Designing a minibinder for a Nostoc TetR/AcrR regulator

The target is the C-terminal ligand-binding domain of a TetR/AcrR family transcriptional regulator from Nostoc.

Target sequence: MMHGVVYLVTNPDNPSSCLVAQSLLACADPDDPLHQELVERRAADELAIRDRFERAVSEGDLPPDADPTALARFVLTVNFGLSGQAASGASRTELLQVVQTALKACPILD

The starting binder has 63 residues and three helices: SNSDDIRELRKRLFELIDQLENPRNFIAALIIGQAALLEREDMSDDEIYEKVKKAVEKMKKEE

The two are predicted to dock like this:
């Protein structure tokens, strides 16, 4: 699964904290070529995850009224937030607390 | 590491995670996989892969 924010944060050729701030700004600036790359990567990831959930609906592993697009966006939003928290210095323990909370909040996990 | 290496690691992780049939497990593994990728500065790509593989294998046994 391609995650553009993690790629930018972990690139060893970039300054550490300054690059993280610029990556967040590039996500907001539509004229930056990096913004366009991140948009395309997010869209490709969303489609792959959505297709897997659509398959789950068709196979009876999710109810027929499940929303595969919304579920895919939920996962990606959590993963982008984890990247931002890590870049801001969150510990492994703090990130795991976010993971646990996200899994409890997702409707299909009930 | 360079962009080609992380792309290959992400592809390998997705192949592991895609084996999960249960949607709850699939979502959990995607989020766990992202958390593991964030450890790349402290762990090698092979160590990250094995960590996620163990999690996926445990989830598969419970399916």

The binder's second helix lies along a largely helical site, lined by the target's Phe53, Val75, Val78, Val99 and Leu103 and bordered by its charged Arg41, Arg52, Asp61 and Arg92.

All structures and outcomes here are computed, and none has experimental confirmation. Each mutant is built on, and compared with, the best design so far, called the incumbent. Mutations are always in the binder, and target residues are marked as such.

1. Problem: Arg10 to Gln comes with Glu41 to Pro. Arg10, in helix 1, hydrogen-bonds to the backbone of target His3 and sits near target Arg41, while the loop residue Glu41 grazes target Val9. Is the mutant predicted to hold on as well as before? Solution: Yes, and far better, so it becomes the incumbent. Gln10 only brushes the target, and Pro41 makes no lasting contact. Less repulsion from target Arg41 or a stiffer loop may explain the gain.

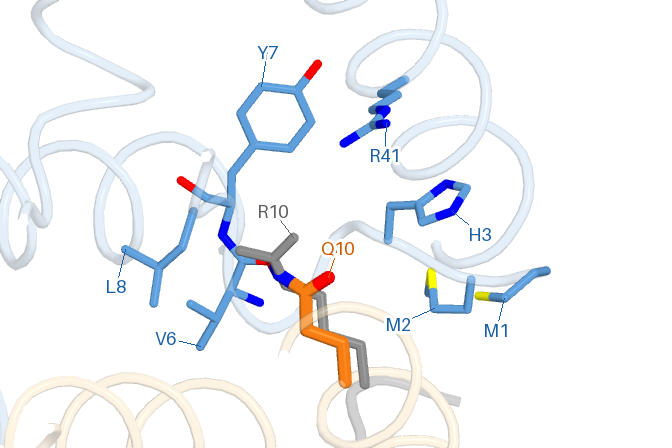
Arg10 to Gln near target His3 and Arg41, with the old side chain gray, the new one orange and target residues blue. The close-ups each come from a single predicted structure, whose polar contacts are dashed; the discussion ignores those that don't recur across predictions.

2. Problem: Helix 1 receives Arg7 to Asn and Phe14 to Val. Arg7 rests against target Arg41, and Phe14 has no regular partner. Is the binder predicted to become less sticky? Solution: Yes, less sticky, and the incumbent stays. Asn7 loses touch with the target, and Val14 skims target Met2 and Val5. These contacts do not clearly explain the loss.

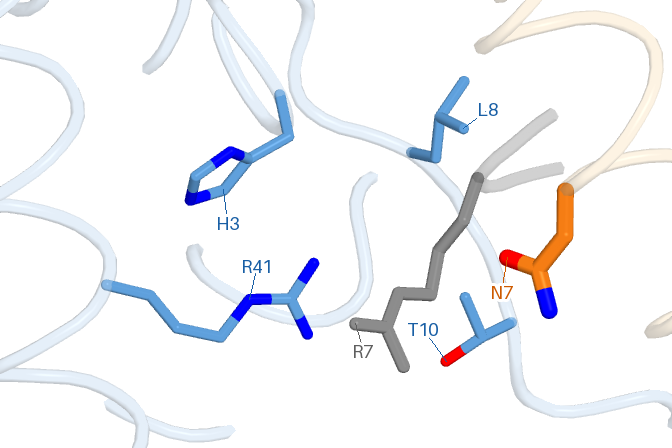
Arg7 to Asn near target His3 and Arg41.

3. Problem: Gln10 to Gly joins Gly33 to Leu and Gln34 to Tyr in helix 2. Gln10 and Gly33 touch little or nothing, while Gln34 meets target Asn79 and Leu82 and hydrogen-bonds to target Ser83. Is binding predicted to strengthen or weaken? Solution: To weaken sharply, with no reliable bound structure. The incumbent stays. Glycine may loosen helix 1, or the larger side chains may crowd helix 2.

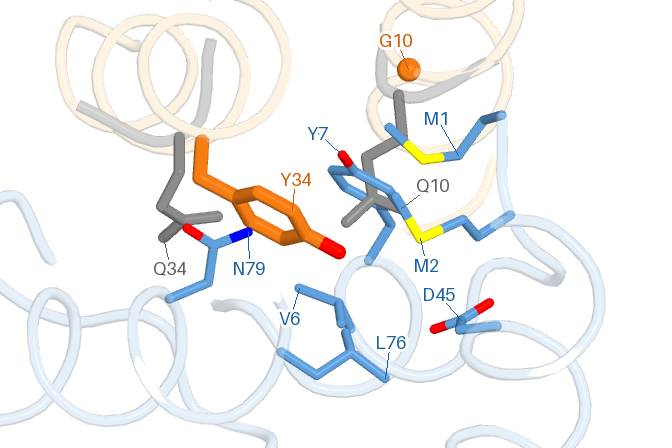
Gln34 to Tyr and Gln10 to Gly, with target Val6, Tyr7 and Asn79.

4. Problem: Asn2 to Ser is paired with Pro23 to Tyr. Asn2 grazes target Thr10, while Pro23, at the start of helix 2, nestles among target Phe53, Ala56, Asp61 and Leu62. How does predicted binding compare with the incumbent's? Solution: It is far weaker, and the mutant is dropped. No convincing complex emerges, perhaps because tyrosine is too large for that recess.

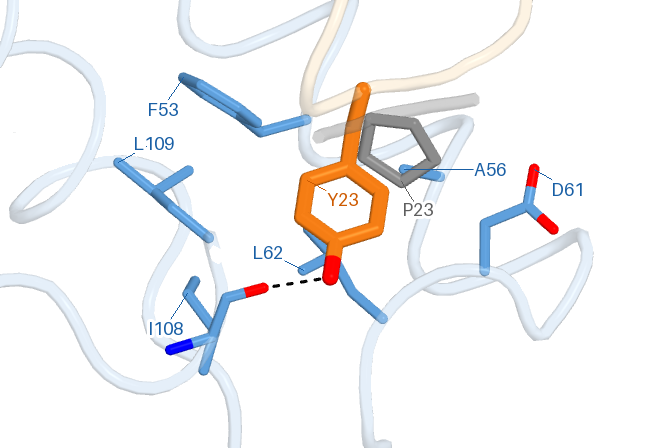
Pro23 to Tyr among target Phe53, Asp61 and Leu62.

5. Problem: Helix 2 receives Ile31 to Met and Ala35 to Val. Ile31 contacts target Val78 and Val99, and Ala35 just reaches the latter. Is this a predicted gain of binding? Solution: Yes, a large one, making this the incumbent. Met31 adds target Phe74, Val75 and Ala102, while Val35 meets target Leu95 and Leu96. Together they probably fill the hydrophobic groove more completely.

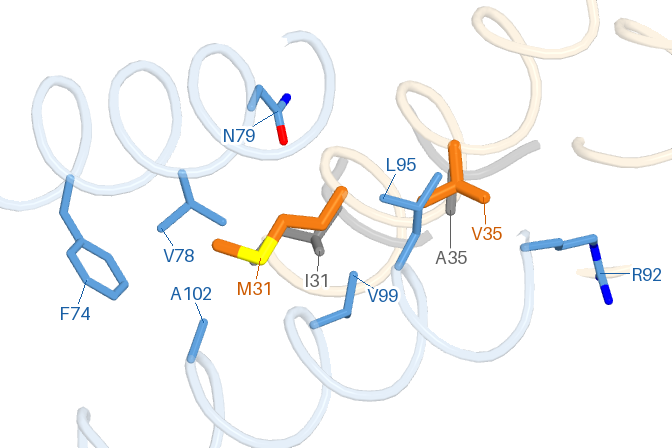
Ile31 to Met and Ala35 to Val, with target Phe74, Val78, Leu95 and Val99.

6. Problem: The mutations are Asp18 to Phe, Gln34 to Glu and Glu39 to Arg. Asp18, in helix 1, forms salt bridges with target Arg52 and Arg55. Gln34 hydrogen-bonds to target Ser83, and Glu39 grazes target Arg92. Predict the consequence for target engagement. Solution: Probably no change, so the incumbent stays. The binder shifts, and Phe18 lies against target Ala48, Ile49 and Arg52. Glu34 loses the hydrogen bond, and Arg39 faces the like charge of target Arg92. New nonpolar contact may offset the polar losses.

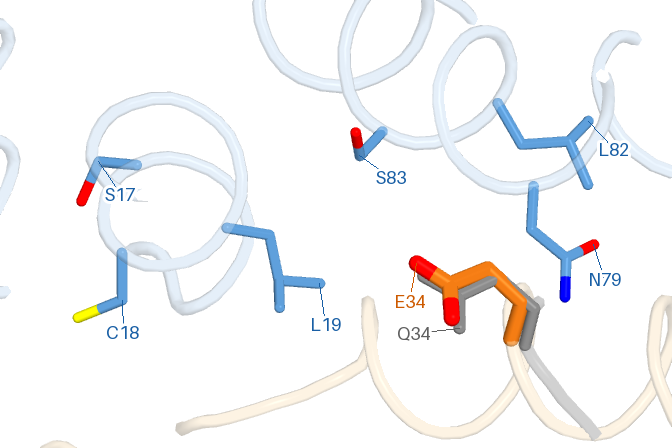
Gln34 to Glu beside target Asn79, Leu82 and Ser83.

7. Problem: This mutant carries Ser3 to Lys, Asp18 to Ile and Ile27 to Arg. Ser3 has no partner, Asp18 pairs with target Arg52 and Arg55, and Ile27, in helix 2, sits among target Phe53, Val75, Leu103 and Leu109. Is it predicted to hold on as well? Solution: No, far less well, and it is discarded. Its placement is uncertain. Burying arginine's charge in a greasy pocket is the likeliest cause.

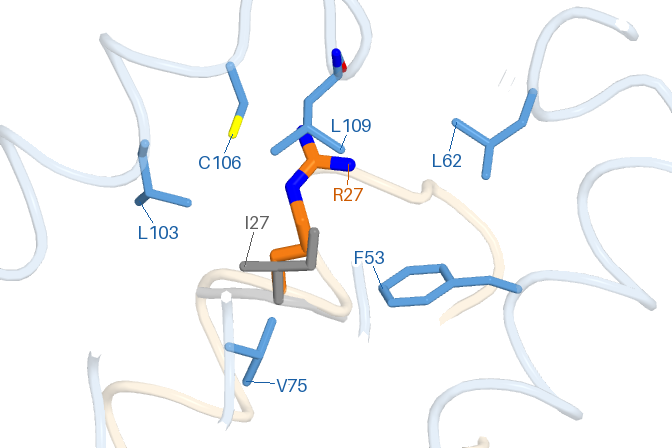
Ile27 to Arg, overlaid on the incumbent's pose, with target Phe53, Val75 and Leu103.

8. Problem: The mutations are Ser3 to Glu, Glu21 to Lys and Ile27 to Met. Ser3 is free, Glu21 in the first loop brushes target Arg52 and Asp61, and Ile27 occupies the pocket by target Phe53. Is the binder predicted to become less sticky? Solution: No, stickier, and the mutant becomes the incumbent. Glu3 grazes target Arg41, Lys21 forms salt bridges with target Glu59 and Asp61, and Met27 extends to target Leu71, Phe74 and Cys106. Better charge pairing and deeper filling may both contribute.

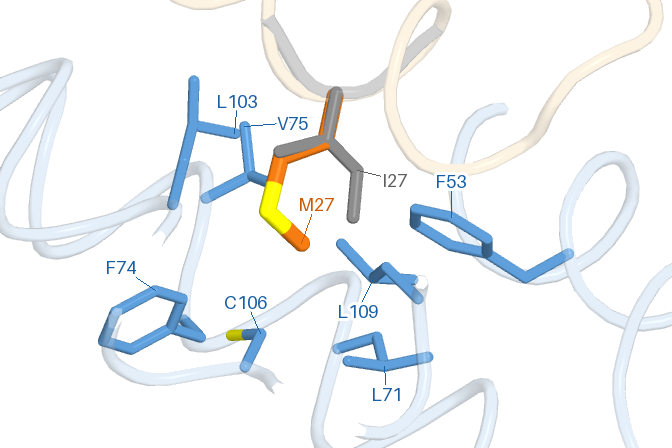
Ile27 to Met among target Phe53, Leu71, Phe74 and Cys106.

9. Problem: Pro23 to Ser accompanies Gln34 to Glu. Pro23 contacts target Phe53, Asp61 and Leu62, and Gln34 hydrogen-bonds to target Ser83. Is binding predicted to strengthen or weaken? Solution: Neither, so the incumbent stays. Ser23 hydrogen-bonds to target Asp61, while the binder loses its Lys21 salt bridges and its bond to target Ser83. Unlike tyrosine, serine seems small enough for the recess.

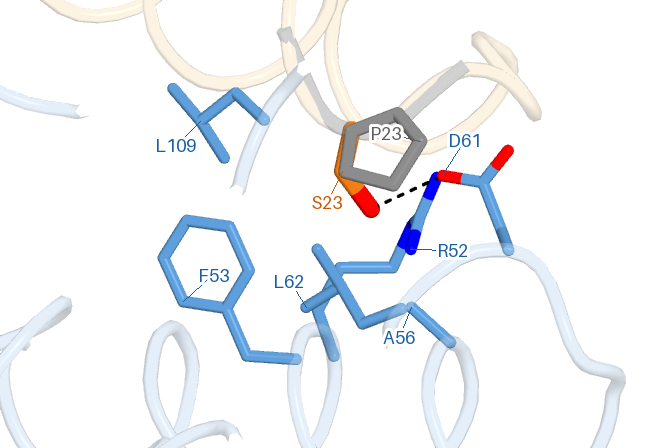
Pro23 to Ser beside target Phe53, Asp61 and Leu62.

10. Problem: Arg7 to Lys comes with Lys21 to Arg. Arg7 lies against target Arg41, and Lys21 pairs with target Glu59 and Asp61. Describe predicted binding relative to the incumbent. Solution: It is about the same, and nothing is carried forward. Lys7 keeps its neighbor, and Arg21 retains the bridge to target Asp61 but not to Glu59. Preserving both charges probably makes these mild substitutions.

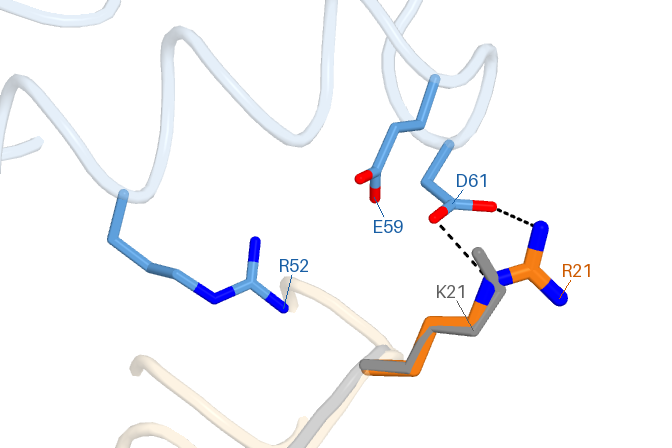
Lys21 to Arg with target Arg52, Glu59 and Asp61.

11. Problem: Phe26 to Asp is combined with Pro41 to Val. Phe26, in helix 2, leans on target Arg52 and Phe53, and Pro41 now touches target Pro15. Is this a predicted gain of binding? Solution: No, a large loss, with no dependable pose. The incumbent stays. Aspartate probably cannot replace the ring's broad nonpolar surface, and losing proline may also relax the loop.

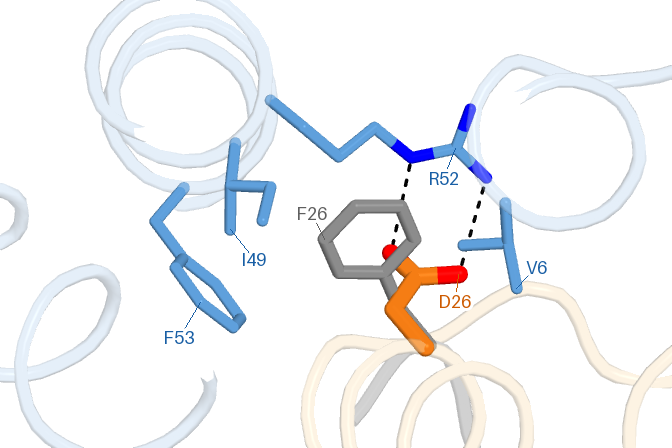
Phe26 to Asp near target Ile49, Arg52 and Phe53.

12. Problem: The mutations are Arg7 to Glu, Ile17 to Ala and Arg40 to Phe. Arg7 adjoins target Arg41, Ile17 in helix 1 has no partner, and the loop residue Arg40 skims target Pro15 and Ser16. What is the predicted effect on engagement? Solution: Probably none, and the incumbent stays. Glu7 grazes target His3 instead of pairing with target Arg41, while Ala17 and Phe40 make no lasting contact. These positions appear peripheral.

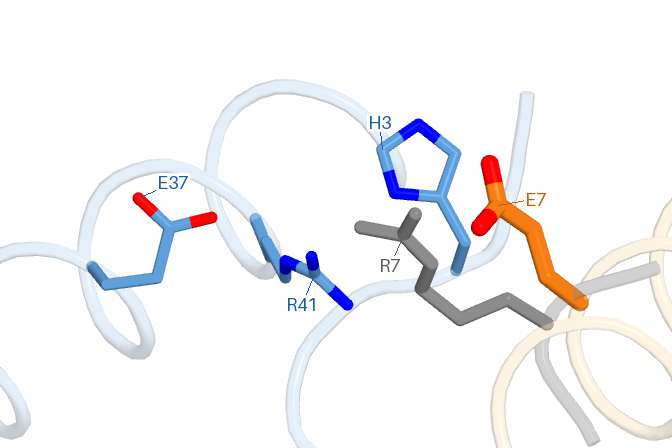
Arg7 to Glu with target His3, Glu37 and Arg41.

13. Problem: Helix 2 receives Arg24 to Met, Phe26 to Trp and Met27 to Leu. Arg24 contacts target Leu103 and Leu109, Phe26 meets target Arg52 and Phe53, and Met27 reaches deep into its pocket. Is the mutant predicted to hold on as well? Solution: No, far less well, so it is dropped. Met24 loses target Leu103, Trp26 adds target Ile49, and Leu27 keeps only target Phe53 and Val75. An underfilled pocket is a plausible cause, though the bulkier ring could share the blame.

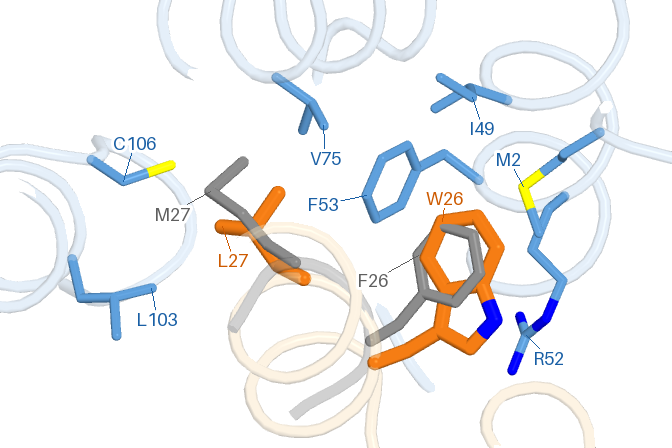
Met27 to Leu and Phe26 to Trp, with target Ile49, Phe53, Val75 and Leu103.

14. Problem: This mutant carries Glu3 to Trp, Glu39 to Pro and Lys51 to Arg. Glu3 brushes target Arg41. Glu39, late in helix 2, now bridges to target Arg92, which is also near Lys51 of helix 3. Is the binder predicted to become less sticky? Solution: Yes, much less, and the incumbent stays. The pose shifts, Trp3 meets target Tyr7, Leu8, Glu37 and Arg41, and Pro39 and Arg51 lack partners. The binder's Leu38 loses target Ser17 and Leu82. Since mutant 6 tolerates lacking the bridge, helix distortion by proline or displacement by tryptophan seems a likelier cause.

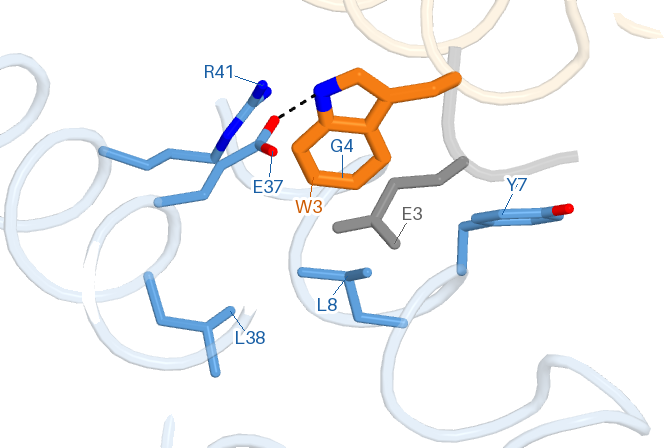
Glu3 to Trp among target Tyr7, Leu8, Glu37 and Arg41.

15. Problem: Asp18 to Ile joins Leu37 to Phe. Asp18 pairs with target Arg52 and Arg55, and Leu37, in helix 2, grazes target Pro15. Is binding predicted to strengthen or weaken? Solution: Neither, and the incumbent stays. Ile18 lies against target Arg52 and Phe37 against target Ser16, each with a backbone hydrogen bond. The salt bridges again look replaceable, which suggests that Ile18 is not the main problem in mutant 7.

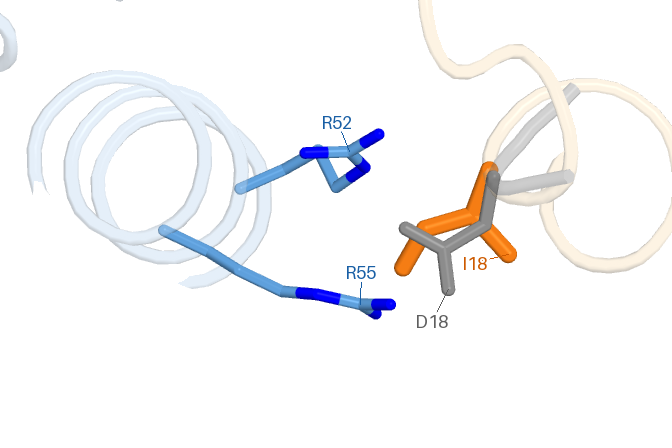
Asp18 to Ile beside target Arg52 and Arg55.

16. Problem: Arg7 to Ile is paired with Pro41 to Ala. Arg7 touches target Arg41, and Pro41 touches target Pro15. How does predicted binding compare with the incumbent's? Solution: It is far weaker, and the mutant is discarded. Neither new residue keeps a contact, and the binder's Ile6 leaves target Leu19. Mutant 12 tolerates similar losses in helix 1, so suspicion falls on the missing proline, though neither mutation is tested alone.

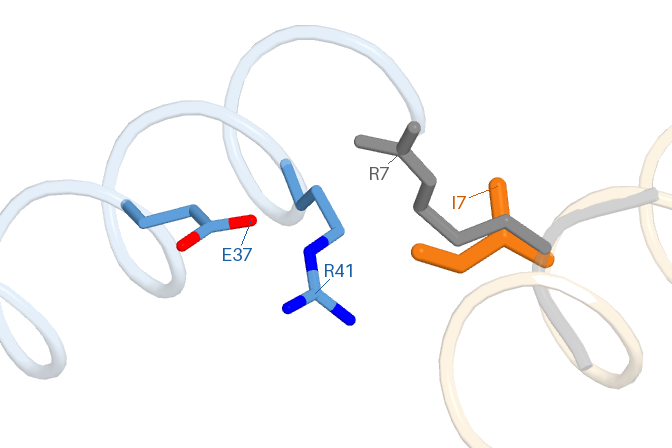
Arg7 to Ile near target Glu37 and Arg41.

The best design is mutant 8, with a confidently modelled interface and far stronger predicted binding than the start. It carries Ser3 to Glu, Arg10 to Gln, Glu21 to Lys, Ile27 to Met, Ile31 to Met, Ala35 to Val and Glu41 to Pro.

Final sequence: SNEDDIRELQKRLFELIDQLKNPRNFMAALMIGQVALLERPDMSDDEIYEKVKKAVEKMKKEE

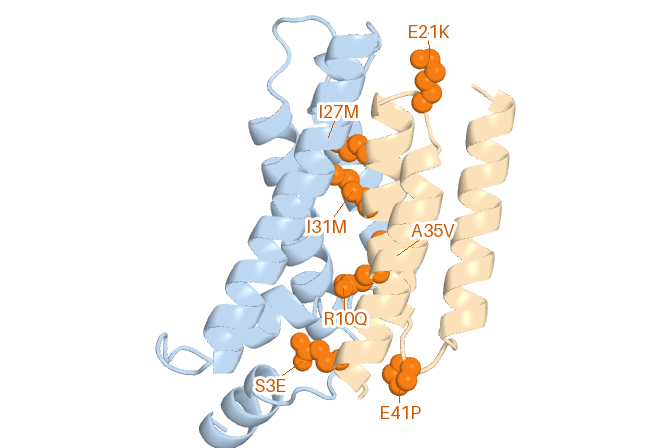
The final complex, with the target pale blue, the binder pale orange and side chains that differ from the start as orange spheres.

What does this target want? Every mutant combines changes, so preferences at single positions are inferences. The predictions favor a hydrophobic face on binder helix 2: long, flexible Met27 and Met31 reaching toward target Phe74 and Val75, Val35 against target Leu95 and Leu96, and Phe26 beside target Phe53. The binder's Leu30 and Leu38 extend this face but are never varied.

Around that core, the predictions favor a small residue at binder position 23, glutamine or glutamate at 34, neutral glutamine at 10 and proline at 41. A positive charge at 21 suits target Asp61, although its salt bridges appear dispensable, and position 18 accepts aspartate or a hydrophobic side chain. They argue against charge at 26 or 27, leucine at 27, tyrosine at 23 or 34, proline at 39 and replacing Pro41, each of which appears only in mutants with far weaker predicted binding.